Designing a minibinder against a phage tail assembly protein

An arginine on a helix, flanked by leucines and prolines, was the most distinctive residue of the binding site on this target, a phage tail assembly protein from Enterobacterales. The starting design was a helical minibinder of 63 residues. All structures and binding effects described here were predicted by computation, and none was measured.

Target sequence: MQDIYELPEEETIPLSHPISMGKEHREYDEITLREPSLDEVDNFYKERGKEDSLLSGMGLLISLVSGVPRPAVRKLKFRDYKRCEVWLTRFLTWVPPEKGEESGDASEPT

Starting binder: MTEKEKEEIKEKYGEDVLQVVIDAIRSEGEQEFENYVPELKPEDREKYREIVRRGIAEARAAQ

The two are predicted to dock like this:
Amino acid sequence: MQDIYELPEEETIPLSHPISMGKEHREYDEITLREPSLDEVDNFYKERGKEDSLLSGMGLLISLVSGVPRPAVRKLKFRDYKRCEVWLTRFLTWVPPEKGEESGDASEPT
Amino acid sequence: MTEKEKEEIKEKYGEDVLQVVIDAIRSEGEQEFENYVPELKPEDREKYREIVRRGIAEARAAQ
Repeated sequence: MQDIYELPEEETIPLSHPISMGKEHREYDEITLREPSLDEVDNFYKERGKEDSLLSGMGLLISLVSGVPRPAVRKLKFRDYKRCEVWLTRFLTWVPPEKGEESGDASEPT
Repeated sequence: MTEKEKEEIKEKYGEDVLQVVIDAIRSEGEQEFENYVPELKPEDREKYREIVRRGIAEARAAQ
């Protein structure tokens, strides 16, 4: 499996504090995120464009790619949220290497 | 989603599960809701899928 030019397909993020939907619901002490699909990214941007909350779009995306229900996602400590946000944002801003050039080589196109 | 459906979900599953349904409808998150379906009792799964689908369709038609 070649992953020199690709991001990991998934990442398990241990939480500093467990979350849940409430007292009688299962607890999550980690969140496993996977690469979002195009439709899921589209839903993220649609939700972010609403005037609900600056964070509501990313909360939706975390829920979509982890299976953790959104009410539980809203209970993430912000440090745990930021780890999820940073990981997912890498896909949103990732640019594949140009035209087969080696990413580990110091050659620079100008 | 009707007010009767909201009360039935709230009584059977509580406010947090009702919020899952509301979130899914508001965000057109049918896949988000499918991730949650295994937590539901088997007899409710298709019924709540239909509530979400109908809610999304109604929201789209109102735009």

That arginine, R70, met the binder's D23, S27 and E32 in the starting model. Nearby, the target's M21, P69 and P71 offered a nonpolar surface to the binder's second and third helices. Each variant was made from the running best, initially the starting design, and compared with it.

1. As a result of changing K to A at position 4 and Y to F at position 36, predicted affinity toward the target rose. Position 4, in the first helix, had no lasting target contact either way. In the third helix, F36 lay against the target's M21 and P69 as the tyrosine had, while the binder's N35 lost its hydrogen bond to the backbone of target L64. A ring without a hydroxyl may suit that nonpolar patch, but neither change was tested alone. Both were carried forward.

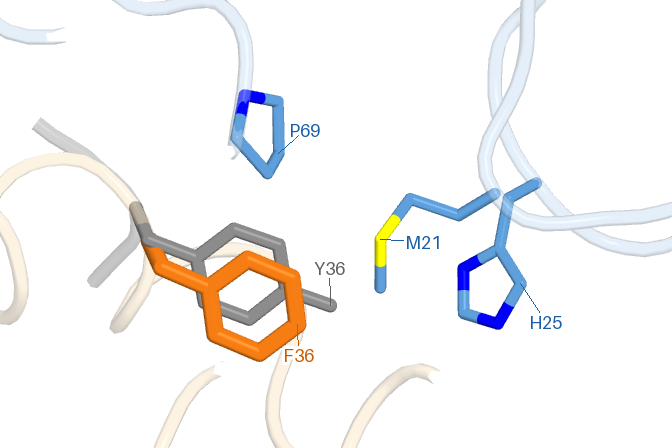
Y to F at position 36 is shown with target M21, H25 and P69, with the old side chain gray, the new one orange and target residues blue. Throughout, dashed lines are the polar contacts of just the one model drawn; the description keeps to bonds found in a majority of the models.

2. The variant with D to H at position 16 behaved in the model as a severely compromised binder. In the second helix, D16 had rested on the target's M21 and P71 and formed a salt bridge with its K75. With histidine, no reliable binding arrangement emerged, perhaps because the negative charge facing that lysine was gone.

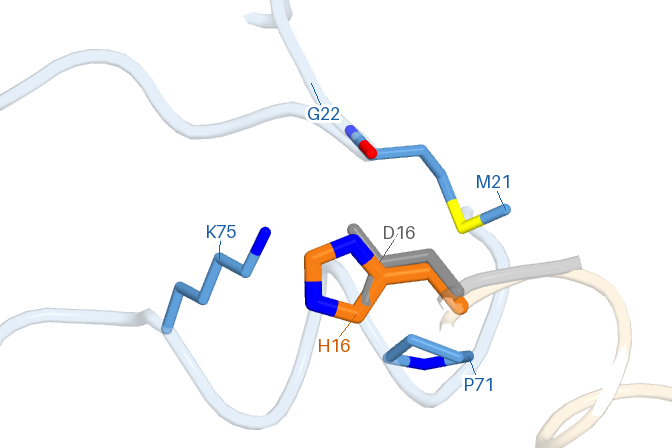
D to H at position 16 is overlaid on the earlier pose, with target M21, P71 and K75.

3. The model indicated that D to M at position 16 greatly weakened the interface. Methionine might seem suited to the target's M21 and P71, but it could not pair with K75, and the binder found no dependable placement. Together with the histidine result, this suggested a need for aspartate's charge, its compact size, or both. D16 stayed.

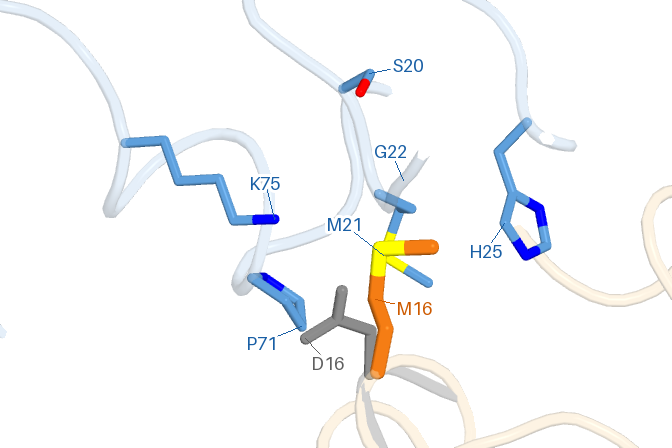
D to M at position 16 is overlaid on the earlier pose, with target M21, H25, P71 and K75.

4. Predicted engagement of the target waned with Q to W at position 19. This second-helix glutamine had leaned on the target's P71, and the variant's placement was uncertain. The rigid indole may have been too bulky beside the proline, and the change was dropped.

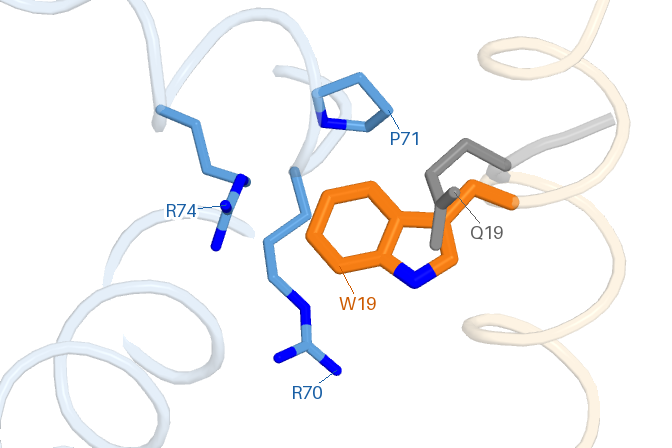
Q to W at position 19 is shown with target R70, P71 and R74.

5. Changing V to F at position 17 cost a great deal of predicted affinity. V17, in the second helix, had only grazed the target's M21 and H25, yet the variant yielded no trustworthy complex. Such light contacts did not explain the loss, although a large ring could have disturbed the binder's own packing. V17 was retained.

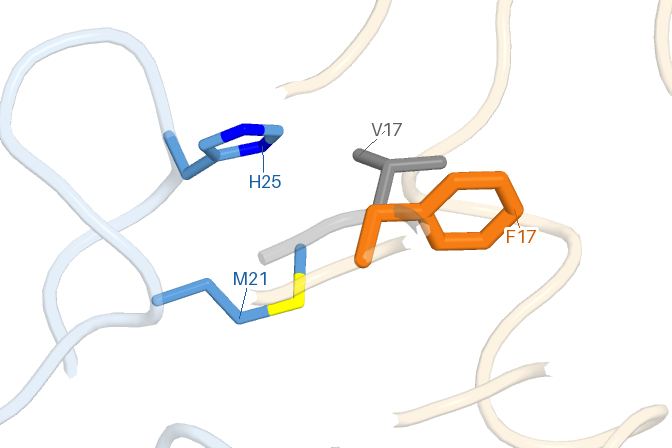
V to F at position 17 is shown with target M21 and H25.

6. The variant combining A to I at position 24 with F to Y at position 36 was modelled as a far poorer binder. A24, in the second helix, had brushed the target's R70, and F36 had covered its M21 and P69. The variant had no well-defined position on the target. Crowding by isoleucine or the restored hydroxyl could have contributed, and neither change was kept.

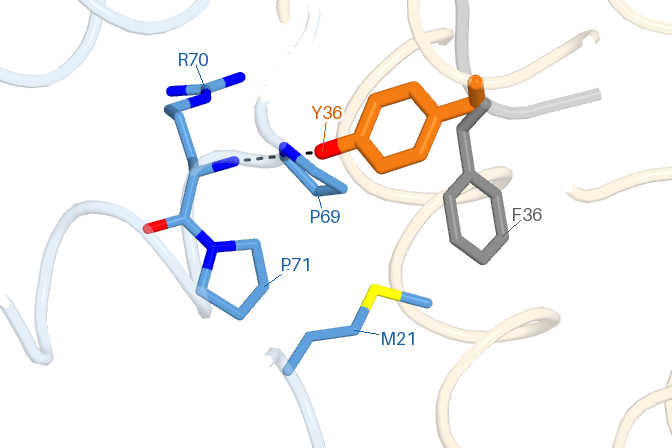
F to Y at position 36 is shown with target M21, P69, R70 and P71.

7. According to the model, E to G at position 28 strengthened the interface. This loop glutamate had made no consistent target contact, whereas glycine lightly touched the target's L60, L64 and R70, and the binder's Q31 now settled against L64. Glycine's small size and backbone freedom may have let the loop approach more closely. This variant became the running best.

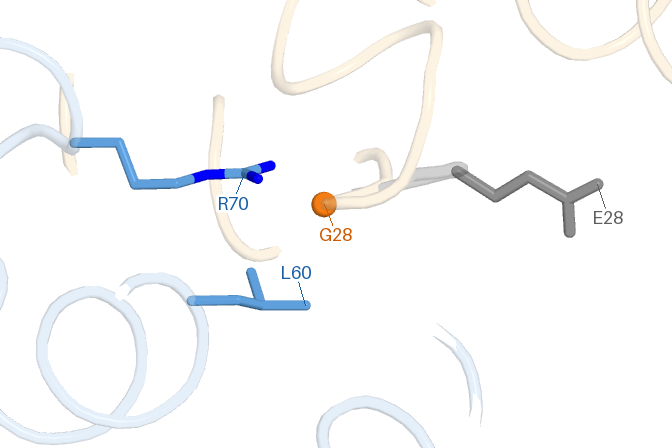
E to G at position 28 is shown with target L60 and R70, with the old binder overlaid on the new pose.

8. Modelled engagement fell sharply with E to D at position 32. From the third helix, E32 had formed a salt bridge with the target's R70, hydrogen-bonded to its S63 and lain against its L64. Aspartate kept the charge but gave no convincing complex, which suggested that a side chain shorter by one carbon lacked the reach. E32 remained.

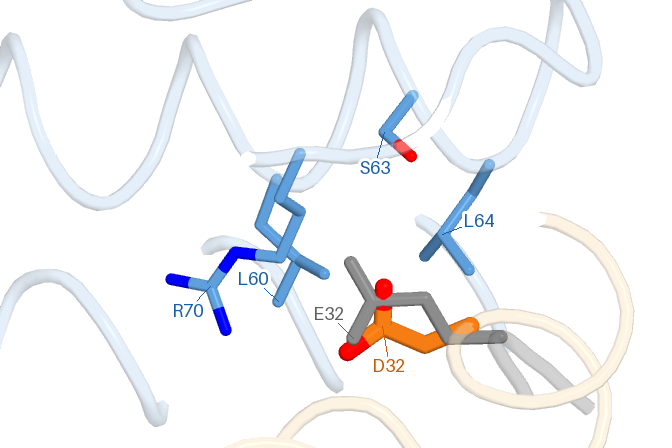
E to D at position 32 is shown with target L60, S63, L64 and R70.

9. As a result of N to D at position 35, much of the predicted affinity was lost. N35, in the third helix, had sat against the target's G67, and the variant could not be placed reliably. Aspartate has nearly the same shape, so the likely problem was a negative charge, or a missing hydrogen-bond donor, near the target's backbone. The change was discarded.

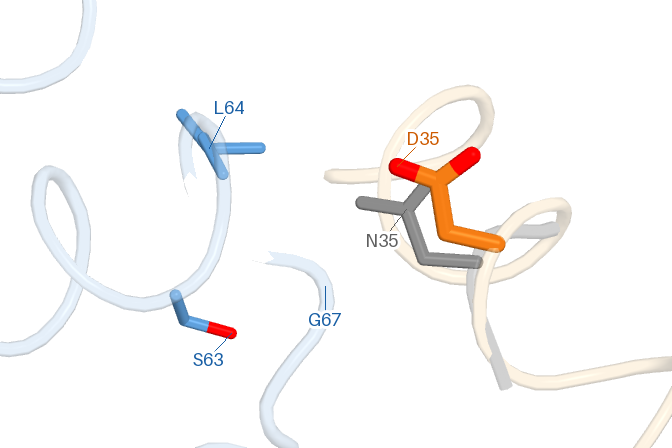
N to D at position 35 is overlaid on the earlier pose, with target S63, L64 and G67.

10. The variant with G to V at position 29 behaved as an improved binder in the prediction. This loop glycine had lacked a stable target contact, while valine nestled against the target's N43 and L64. The binder's Q31 gained a hydrogen bond to the L64 backbone, and its E32 came to rest on target L60. The added packing apparently outweighed the hydrogen bonds lost from binder S27 to target E47 and R70, and from binder E32 to target S63. V29 joined the running best.

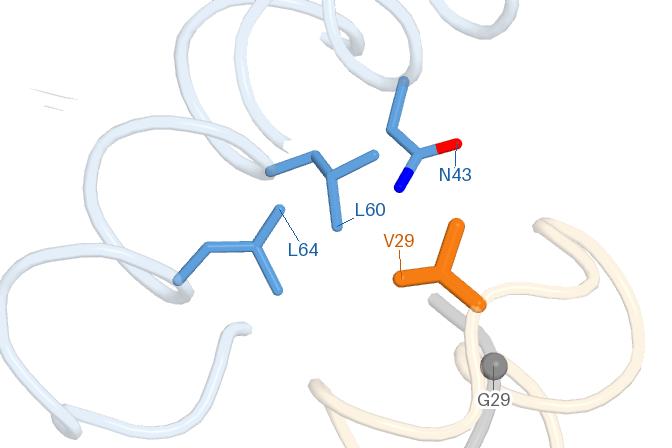
G to V at position 29 is shown with target N43, L60 and L64.

11. The model said that E to V at position 32, together with F to Y at position 36, severely weakened the interface. E32 had touched the target's L60 and paired with its R70, while F36 had met its M21 and P69. No credible complex remained. Loss of the salt bridge was a plausible cause, although the changes were not separated, and both were dropped.

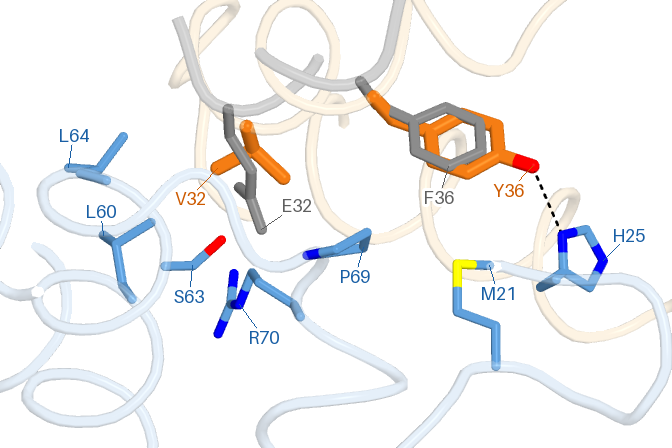
E to V at position 32 and F to Y at position 36 are shown with target M21, L60, P69 and R70.

12. Computed engagement waned steeply with E to Q at position 32. Glutamine still lay against the target's L60 and R70, but a hydrogen bond replaced the salt bridge, and the backbone hydrogen bond between binder D23 and R70 disappeared. Because glutamine matches glutamate in length, the result pointed to the charge itself. E32 was kept.

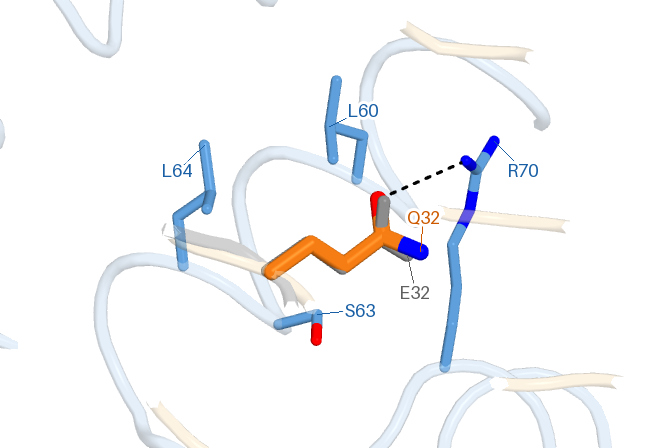
E to Q at position 32 is shown with target L60, S63, L64 and R70.

13. With E to D at position 39, predicted affinity was neither appreciably gained nor lost. E39, in the third helix, had only skimmed the target's R26, and aspartate made no persistent contact, so there was probably little to lose. The running best stood.

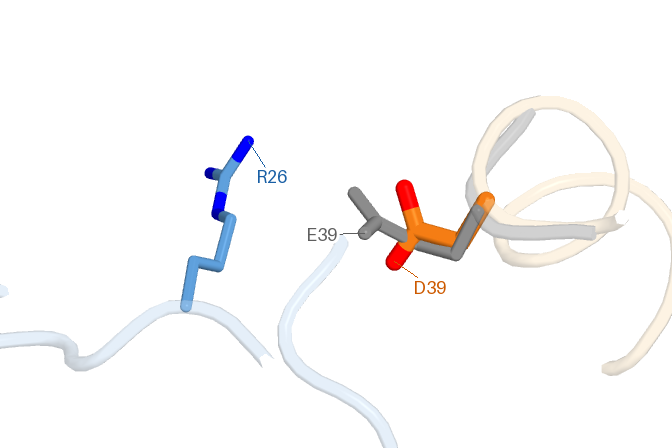
E to D at position 39 is shown with target R26.

14. The variant with Q to H at position 31 was predicted to be a weaker binder. From the third helix, Q31 had packed against the target's E40 and L64, hydrogen-bonding to E40 and to the L64 backbone. Histidine merely brushed L64, and the bond from binder N35 to that backbone, present again in the running best, was lost. The ring seemingly could not reproduce the flexible amide's geometry, and Q31 stayed.

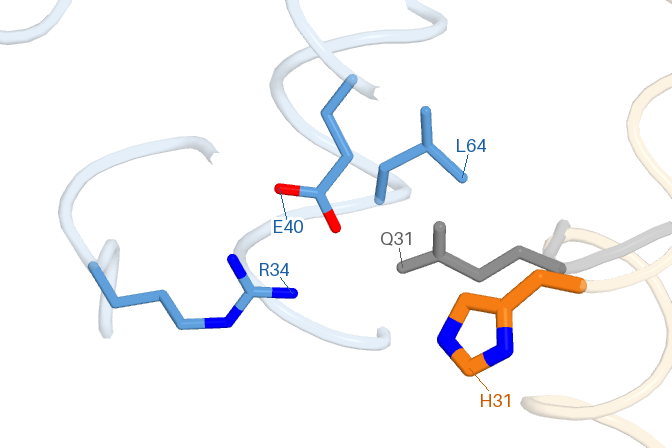
Q to H at position 31 is shown with target R34, E40 and L64.

15. In the model, Y to S at position 13 left the interface about as strong as before. This first-helix position lost its backbone hydrogen bond with the target's H25. The binder's D16 also lost its contact with target P71 and its salt bridge with K75, while binder S27 gained packing against target L60. The lost contacts were apparently dispensable or offset, a caution against explaining D16 by its salt bridge alone. The change was not adopted.

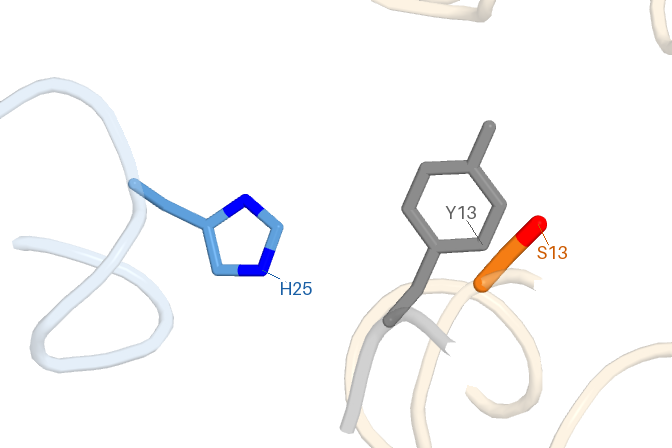
Y to S at position 13 is shown with target H25.

16. Predicted engagement dropped greatly with D to E at position 23. In the second helix, D23 had lain against the target's R70, shared a backbone hydrogen bond with it and formed a salt bridge with target R74. Glutamate kept the packing and that bridge and added a bridge to R70, but lost the hydrogen bond. The shorter side chain's fit appeared to matter more than extra charge pairing, and D23 remained.

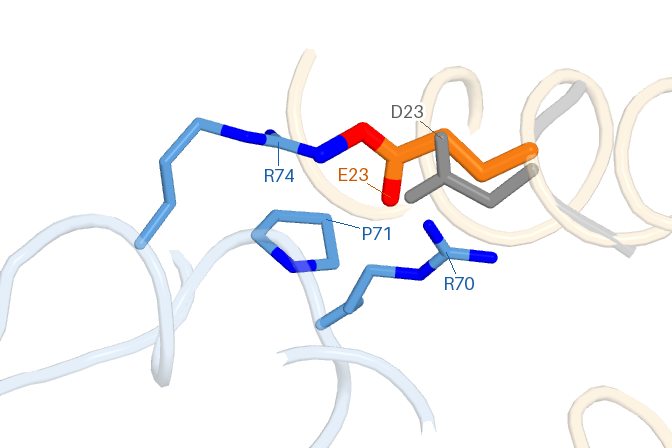
D to E at position 23 is shown with target R70, P71 and R74.

The best design overall was variant 10, which carried K to A at position 4, E to G at position 28, G to V at position 29 and Y to F at position 36. It was predicted to bind far better than the starting design, with a confidently modelled interface.

Final binder: MTEAEKEEIKEKYGEDVLQVVIDAIRSGVEQEFENFVPELKPEDREKYREIVRRGIAEARAAQ

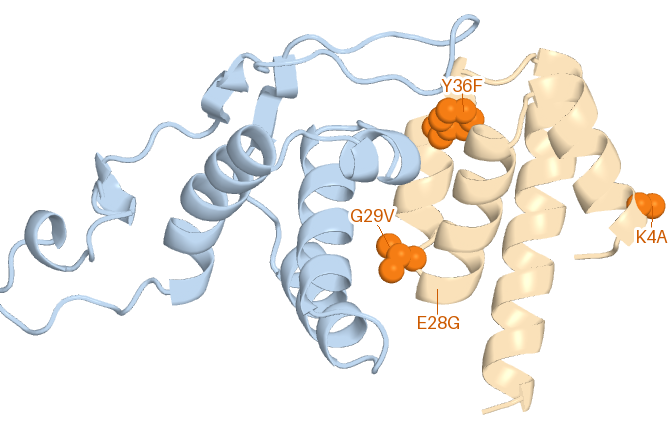
The whole final complex is shown with the target pale blue, the binder pale orange and the side chains that differ from the start as orange spheres.

For this target, the predictions favored acids of particular lengths facing its basic residues: glutamate at binder position 32 for R70, aspartate at 23 for R70 and R74, and aspartate at 16 near K75. They also favored amides at binder positions 31 and 35, which hydrogen-bonded to the backbone of target L64. The target's M21, P69 and P71 were covered by the binder's Q19, V20 and F36, although V20 was never varied and F36 was never tested alone. In the binder's loop, glycine at 28 followed by valine at 29 suited the surface around target L64.

The predictions argued against bulky aromatics at binder positions 17 and 19, histidine at 31 and an acid at 35. They also disfavored removing the charge at 16 or 32, and treating aspartate and glutamate as interchangeable at 23 or 32.